Engineer: One arginine on the target, a DUF465 domain-containing protein from Acidobacteriota, meets both oily and acidic side chains of our nanobody.

The target sequence is MPDAQDLKEQLLRTDAEYRELYNLHHELDEQIRSMSTNPHLSEGEQLEEIRLKKRKLQLKDRMEDIVRRFAAPPPSGPAQDMAHA

The starting nanobody is QVQLQESGGGLVQAGGSLRLSCTTSGFTFSLNVMSWFRQAPGEEREFVGAIRRYDGRTDYADSVKGRFTISRDNAKNTFYLQMNSLKTEDTAVYYCAAKIVVLGPPSDARGVDYWGQGTQVTVSS

Folding the sequences together gives this model.
């Protein structure tokens, strides 16, 4: 049975959306670390750090949703019309 | 510090064309959605169109569909709004906008993370 790390590695090779989200998550993480090590952040910069942390969590949630859908078999139950919006 | 800077605005006669540019700077990360909004005096800010980084998918307001085209040039960190068949009702300040994550409909200005300062487009008869 594939574990989550194996599925993530497969998605990085085969799914362009997942790769973009992974790269963005990494880029946000780097920016946040840079800001966290600066003791002289302005009030605006502190608010920006909070925003970036929130977006990083949102990216993580989106990426985990992709992993779950990739690991799941195609739906075979009642018709689910999940209008994307 | 993330900055969006619009350029290319100006005066143009109805029926004419204009191309707006939005250059991004100060980013250490890629932005996921690029949008254009516009605001006429005394009006609320109106969605014009958006492009997604991931697949290049575009969405447009009905009022500009078929006349306006959004594109991007990743090598130049620049996004474009090509405006053709301009009408006097297209007169507005045009704003470049960016979202870090695709959250909510592209038309929701409250989901925008960064705004440009705006460029005036005036369409005369």
């Amino acid at each position: 049975m594939p574990d989550a790390q194996d599925l993530k590695e497969q998605l990085l090779r085969t799914d362009a959306e997942y790769r973009e989200l992974y790269n963005l998550h990494h880029e946000l993480d780097e920016q946040i670390r840079s800001m966290s090590t600066n003791p002289h952040l302005s009030e605006g910069e502190q608010l920006e750090e909070i925003r970036l942390k929130k977006r990083k969590l949102q990216l993580k949630d989106r990426m985990e949703d992709i992993v779950r859908r990739f690991a799941a078999p195609p739906p075979s139950g009642p018709a689910q019309d999940m209008a994307h919006a | 510090q993330v900055q969006l800077q619009e350029s290319g605005g100006g005066l143009v006669q109805a029926g004419g064309s204009l191309r707006l540019s939005c250059t991004t700077s100060g980013f250490t990360f890629s932005l996921n959605v690029m949008s254009w909004f516009r605001q006429a005096p005394g009006e609320e800010r109106e969605f014009v169109g958006a492009i997604r980084r991931y697949d290049g998918r575009t969405d447009y307001a009905d009022s500009v569909k078929g006349r306006f085209t959004i594109s991007r040039d990743n090598a130049k960190n620049t996004f474009y709004l090509q405006m053709n068949s301009l009408k006097t009702e297209d007169t507005a300040v045009y704003y470049c906008a960016a979202k870090i994550v695709v959250l909510g409909p592209p038309s929701d200005a409250r989901g925008v993370d960064y705004w440009g300062q705006g460029t005036q487009v005036t369409v005369s008869s």

How do they fit together?

Analyst: That is Arg55, on a helical face where leucines lie among charged residues. The nanobody reaches it and its neighbours through its CDR loops. Numbering is sequential along each chain, not an antibody scheme. All structures and binding effects here are computed estimates, untested by experiment.

Engineer: The first trial is D113Y, in CDR3. The binder's Asp113 forms a salt bridge with target Arg55, and meets Arg51 through packing and a backbone hydrogen bond. What happens?

Analyst: Predicted binding is greatly reduced, and the nanobody cannot be placed reliably. Losing a negative charge beside the target's arginines is a likely cause.

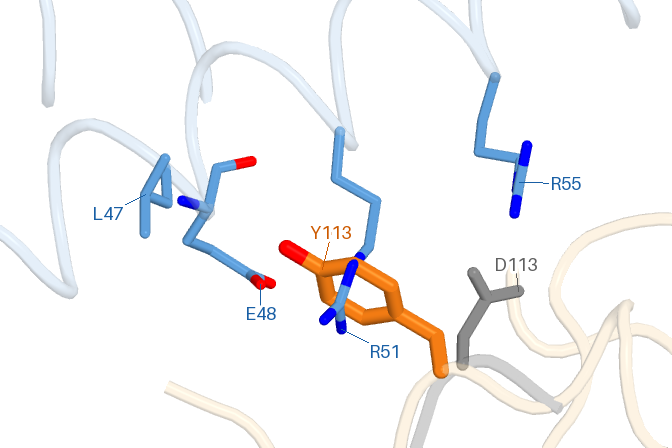
D113Y is overlaid on the earlier pose near target Leu47, Glu48, Arg51 and Arg55, with the old side chain gray, the new one orange and target residues blue. Throughout, dashed lines are the polar contacts of just the one model drawn; a bond that most other predictions lack is treated as absent in the text.

Engineer: What about S30G, in CDR1? The serine has a backbone hydrogen bond to target Glu27.

Analyst: It ranks far below the start, with no dependable binding arrangement. Glycine keeps the backbone atoms, but its flexibility or the missing hydroxyl may unsettle the loop.

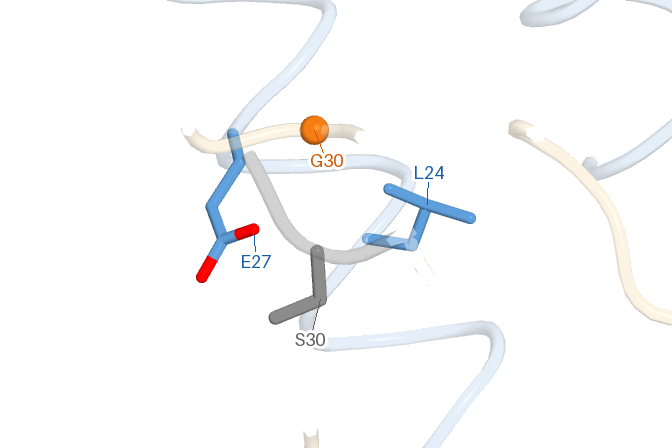
S30G is shown with target Leu24 and Glu27.

Engineer: In CDR2, Y54S replaces a tyrosine lying against target Ala16, Glu17 and Glu20. How does it fare?

Analyst: Predicted binding is improved, making this the running best. Serine only grazes Glu20, and the binder's Val102 loses its backbone hydrogen bond to target Arg62. The contacts don't explain the gain, though an aromatic ring may be a poor match for this acidic patch.

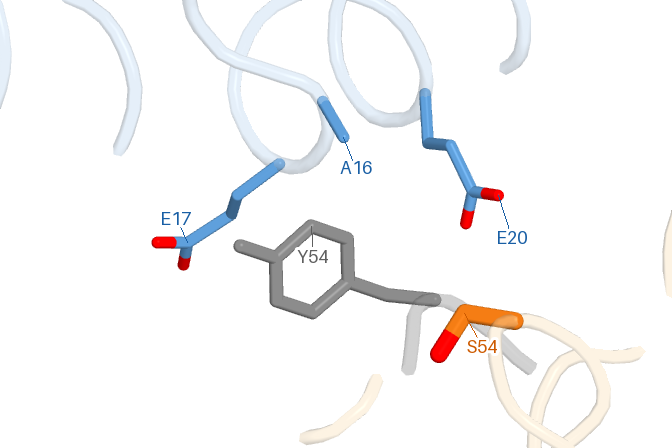
Y54S is shown with target Ala16, Glu17 and Glu20.

Engineer: K99F/V102L changes two CDR3 residues, neither now in steady contact with the target. What is the result?

Analyst: The pair ranks higher and is carried forward. Phe99 finds no steady partner, while Leu102 restores the backbone hydrogen bond to target Arg62. Elsewhere, the binder's Phe29 gains contact with target Leu24 as its Ile100 loses it, its Val101 leaves target Leu59, and its Arg52 approaches the like-charged Arg62. The loop may settle differently, but neither replacement can be credited alone.

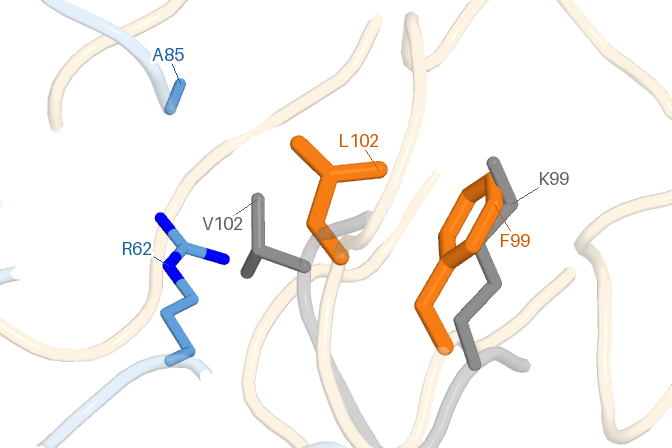
K99F/V102L is shown with target Arg62 and Ala85.

Engineer: And V101M? That CDR3 valine now just brushes target Leu21, Arg55 and Arg62.

Analyst: Predicted binding is reduced, so valine stays. Methionine rests against target Gln58, Leu59 and Arg62, the binder's Tyr114 gains packing with target Arg51, and its Arg52 is no longer close to Arg62. These changes look helpful and leave the decline unexplained: more contact need not mean a better fit.

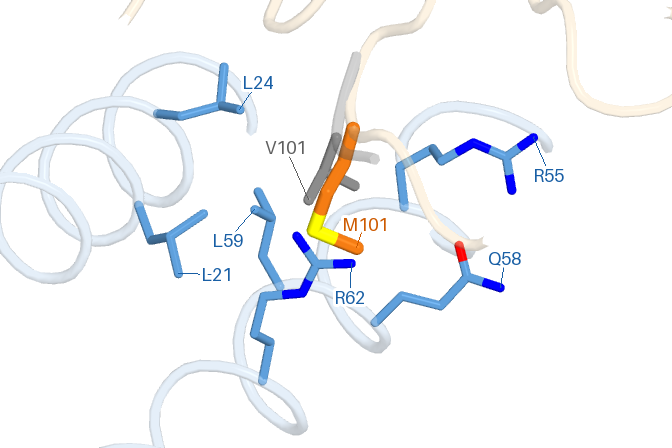
V101M is shown with target Leu21, Leu24, Arg55, Gln58, Leu59 and Arg62.

Engineer: In the running best, Ser30 hydrogen-bonds to target Glu27 through both backbone and side chain. What does S30M do?

Analyst: It ranks far lower. Methionine reaches target Leu28, but the bonds to Glu27 disappear. Taken with the glycine result, this suggests the position suits a small side chain that can donate a hydrogen bond to the carboxylate.

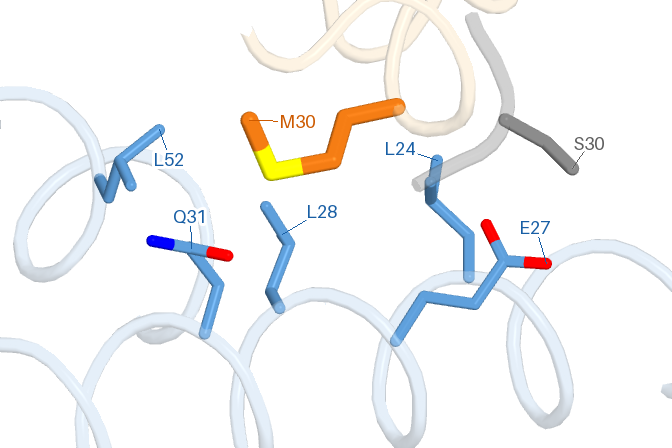
S30M is shown with target Leu24, Glu27, Leu28, Gln31 and Leu52.

Engineer: Consider F29R/D113W. Phe29 in CDR1 nestles among target Leu24, Glu27, Leu28, Gln31 and Leu52, while the binder's Asp113 engages target Arg51 and Arg55.

Analyst: Predicted binding is sharply reduced, and no trustworthy pose emerges. One replacement brings charge to a leucine patch, and the other removes a salt bridge and adds bulk. Either could be responsible.

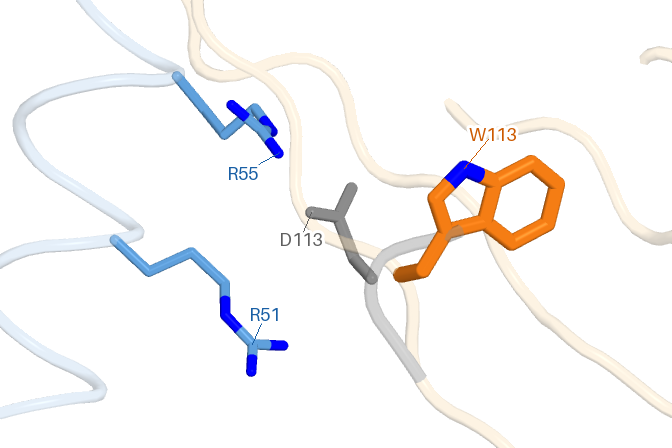
D113W is overlaid on the earlier pose beside target Arg51 and Arg55.

Engineer: How about T28D/R52Q? Thr28 in CDR1 touches and hydrogen-bonds to target Gln31, and Arg52 in CDR2 sits near target Arg62.

Analyst: This ranks far below the running best. Asp28 still touches Gln31 but lacks the hydrogen bond, and Gln52 has no steady target contact. Losing threonine's hydroxyl may outweigh any relief from charge repulsion, although the two effects can't be separated.

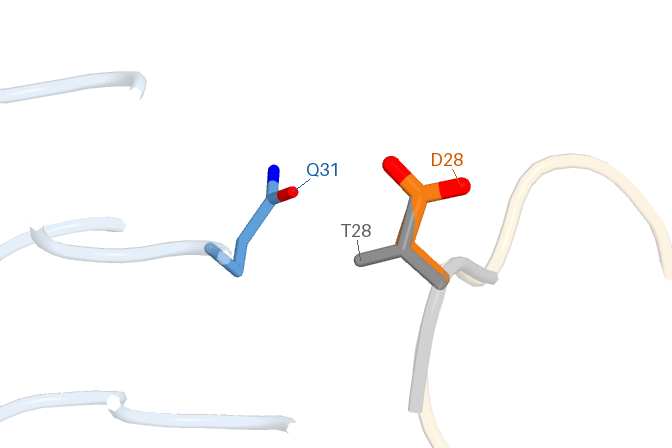
T28D is shown with target Gln31.

Engineer: L103V shortens a CDR3 leucine that leans on target Gln58. What follows?

Analyst: Predicted binding is essentially unchanged, and the running best keeps leucine. Valine also reaches Gln58, and the binder's Val101 regains target Leu59. Either aliphatic side chain seems sufficient here.

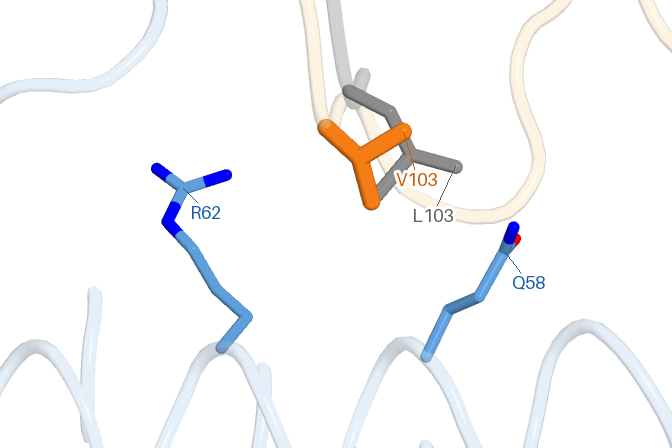
L103V is shown with target Gln58 and Arg62.

Engineer: Asn32 in CDR1 hydrogen-bonds to target Glu20. Where does N32Q rank?

Analyst: Higher, so it joins the running best. Glutamine keeps the bond and also packs against Glu20, probably because its extra methylene gives the amide a more comfortable reach. The binder's Val101 and Tyr114 pick up target Leu59 and Arg51 respectively, while its Phe29 loses target Leu24 and its Arg52 is no longer near target Arg62.

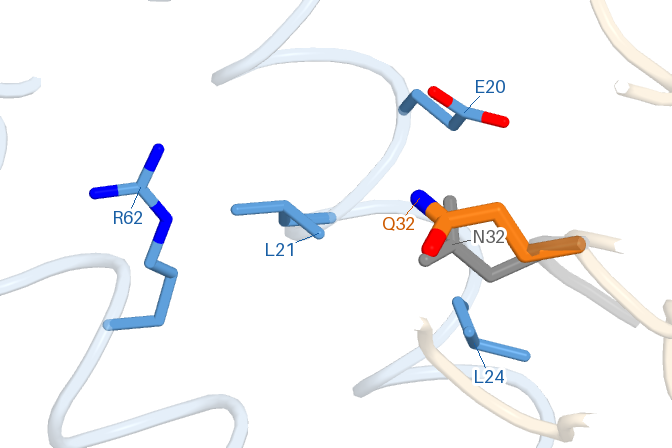
N32Q is shown with target Glu20, Leu21, Leu24 and Arg62.

Engineer: What of I100E/L103E, in CDR3? Ile100 now lies against target Leu24, Leu28 and Arg55, and Leu103 against target Gln58.

Analyst: Predicted binding is much reduced, with no reliable placement. Acids might seem suited to the nearby arginines, but burying a carboxylate against leucines costs it its surrounding water. That makes position 100 a plausible cause, though the trial doesn't isolate it.

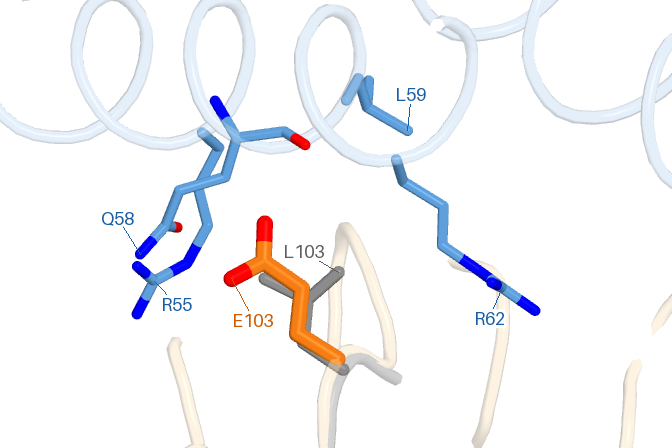
L103E is overlaid on the earlier pose with target Arg55, Gln58, Leu59 and Arg62.

Engineer: And I100Y alone, replacing the same isoleucine against target Leu24, Leu28 and Arg55?

Analyst: It ranks far lower, and its pose is too uncertain to assign contacts. The space probably suits a compact aliphatic group better than a long ring with a polar tip.

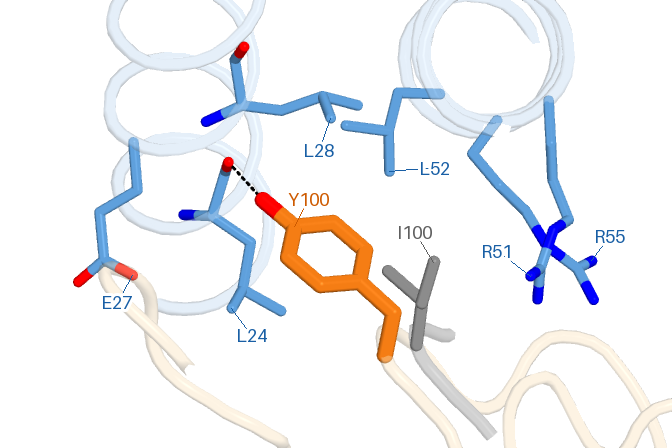
I100Y is shown with target Leu24, Glu27, Leu28, Arg51, Leu52 and Arg55.

Engineer: The binder's Phe29 currently rests on target Glu27, Leu28 and Leu52. What happens with F29N?

Analyst: There is a large reduction in predicted binding. Asparagine retains only Glu27, and the nanobody shifts. Its Phe27, Ser30 and Gln32 find new packing, but its Thr28 and Ser30 lose their hydrogen bonds to target Gln31 and Glu27. The ring likely seats CDR1 on the leucines so that its polar neighbours line up.

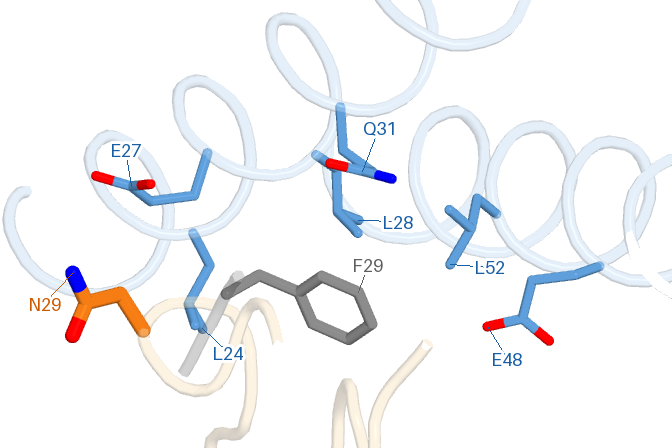
F29N is shown with target Leu24, Glu27, Leu28, Gln31, Glu48 and Leu52.

Engineer: R53W is in CDR2. Arg53 forms a salt bridge with target Glu20 in the starting design, but has no steady target contact in the running best. How does it compare?

Analyst: The variant ranks far lower. Tryptophan has no steady contact either, and the binder's Gln32 loses its hydrogen bond to Glu20. The effect may be indirect, with the ring disturbing the neighbouring loop or the lost charge weakening attraction to the acidic patch.

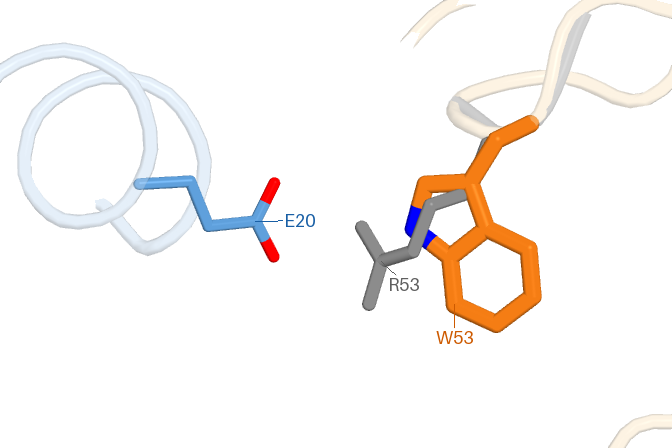
R53W is shown near target Glu20, with the old binder overlaid on the new pose.

Engineer: The binder's Ser54 only skims target Glu20. What about S54K?

Analyst: Predicted binding is about the same, so serine remains. Lysine lies against Glu20 without forming a salt bridge. Since a long side chain is tolerated, tyrosine's disadvantage may come from its rigid ring more than its length.

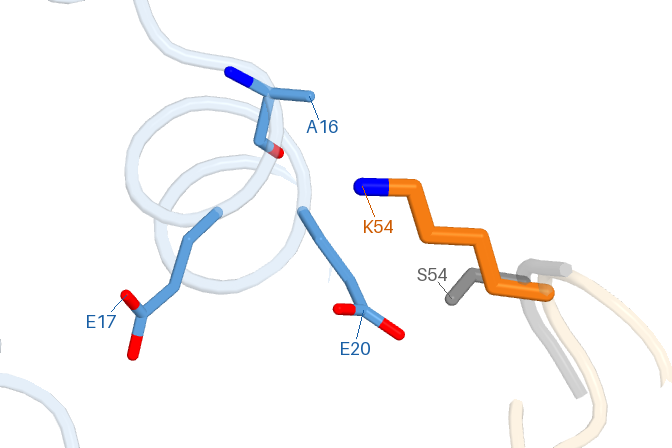
S54K is shown with target Ala16, Glu17 and Glu20.

Engineer: D113Y now comes on the running best, where Asp113 packs and forms salt bridges with target Arg51 and Arg55, keeping its backbone bond to Arg51. What is the outcome here?

Analyst: Predicted binding is again greatly reduced, leaving no credible pose. The replacements gained elsewhere apparently cannot make up for losing this charge pairing.

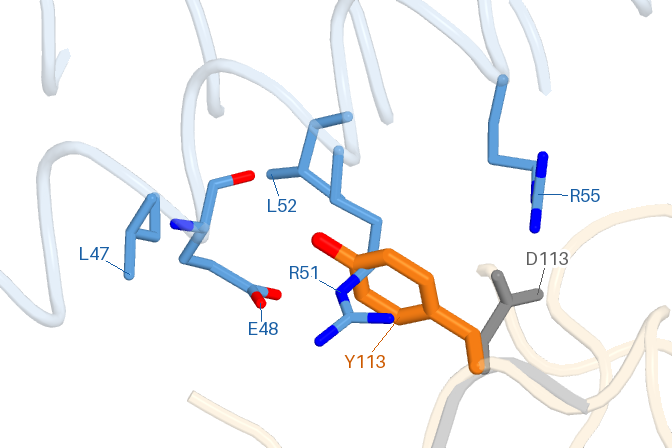
D113Y is overlaid on the earlier pose with target Leu47, Glu48, Arg51, Leu52 and Arg55.

Engineer: And Q32R/D113Q? The binder's Gln32 touches and hydrogen-bonds to target Glu20, while its Asp113 pairs with those same arginines.

Analyst: It ranks far lower, and the binding geometry is uncertain. Arginine could in principle pair with Glu20, but may be too long. Glutamine at 113 removes the charge without adding a ring, which fits a need for an acid there, although either replacement could account for the drop.

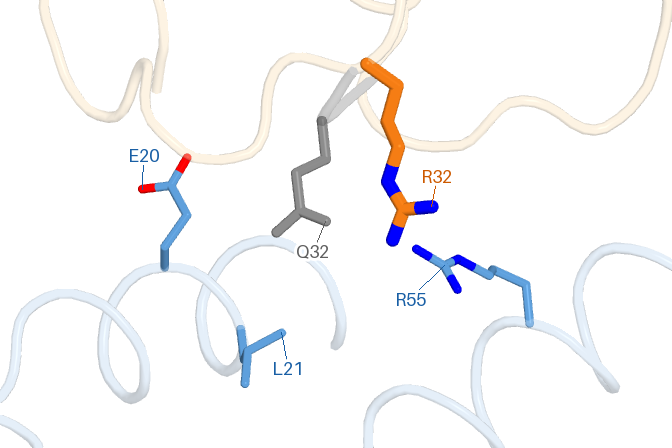
Q32R is shown with target Glu20, Leu21 and Arg55.

Engineer: Which design is best overall?

Analyst: The one carrying N32Q/Y54S/K99F/V102L. It ranks far higher than the start, and its interface is predicted with confidence.

Its sequence is QVQLQESGGGLVQAGGSLRLSCTTSGFTFSLQVMSWFRQAPGEEREFVGAIRRSDGRTDYADSVKGRFTISRDNAKNTFYLQMNSLKTEDTAVYYCAAFIVLLGPPSDARGVDYWGQGTQVTVSS

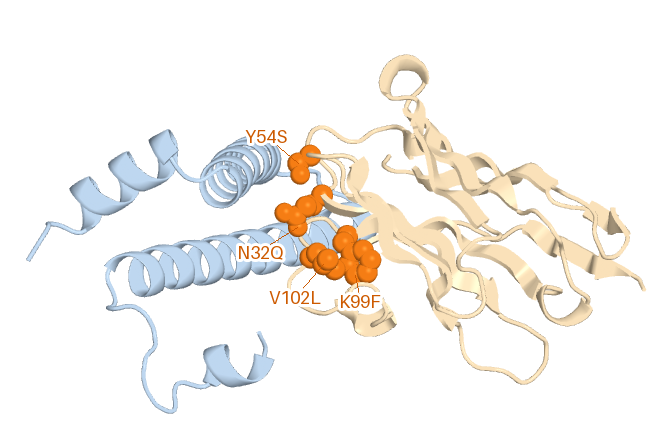
The whole final complex has the target in pale blue and the binder in pale orange, with side chains that differ from the start as orange spheres.

Engineer: What does this target want from a binder?

Analyst: The predictions favor a hydrophobic centre with matched polar groups around it. On the binder, aromatic Phe29 covers target Leu28 and Leu52, and compact Ile100 covers target Leu24, Leu28 and Arg55. Beside them, the binder's acidic Asp113 pairs with target Arg51 and Arg55, and its Tyr114 hydrogen-bonds to target Glu48.

In CDR1, they favor small hydroxyl side chains at 28 and 30 for target Gln31 and Glu27, and glutamine at 32 for target Glu20. In CDR3, valine at 101 suits target Leu59, and leucine or valine at 103 suits target Gln58. The binder's Phe99 and Leu102 are supported only as a pair, and its position 54 accepts serine or lysine.

The predictions argue against polar or charged replacements in the hydrophobic centre, removing the acid at binder position 113, glycine or methionine at 30, methionine at 101, and tyrosine at 54 or 100. They also favor arginine over tryptophan at 53, even though neither steadily touches the target in the best design's setting.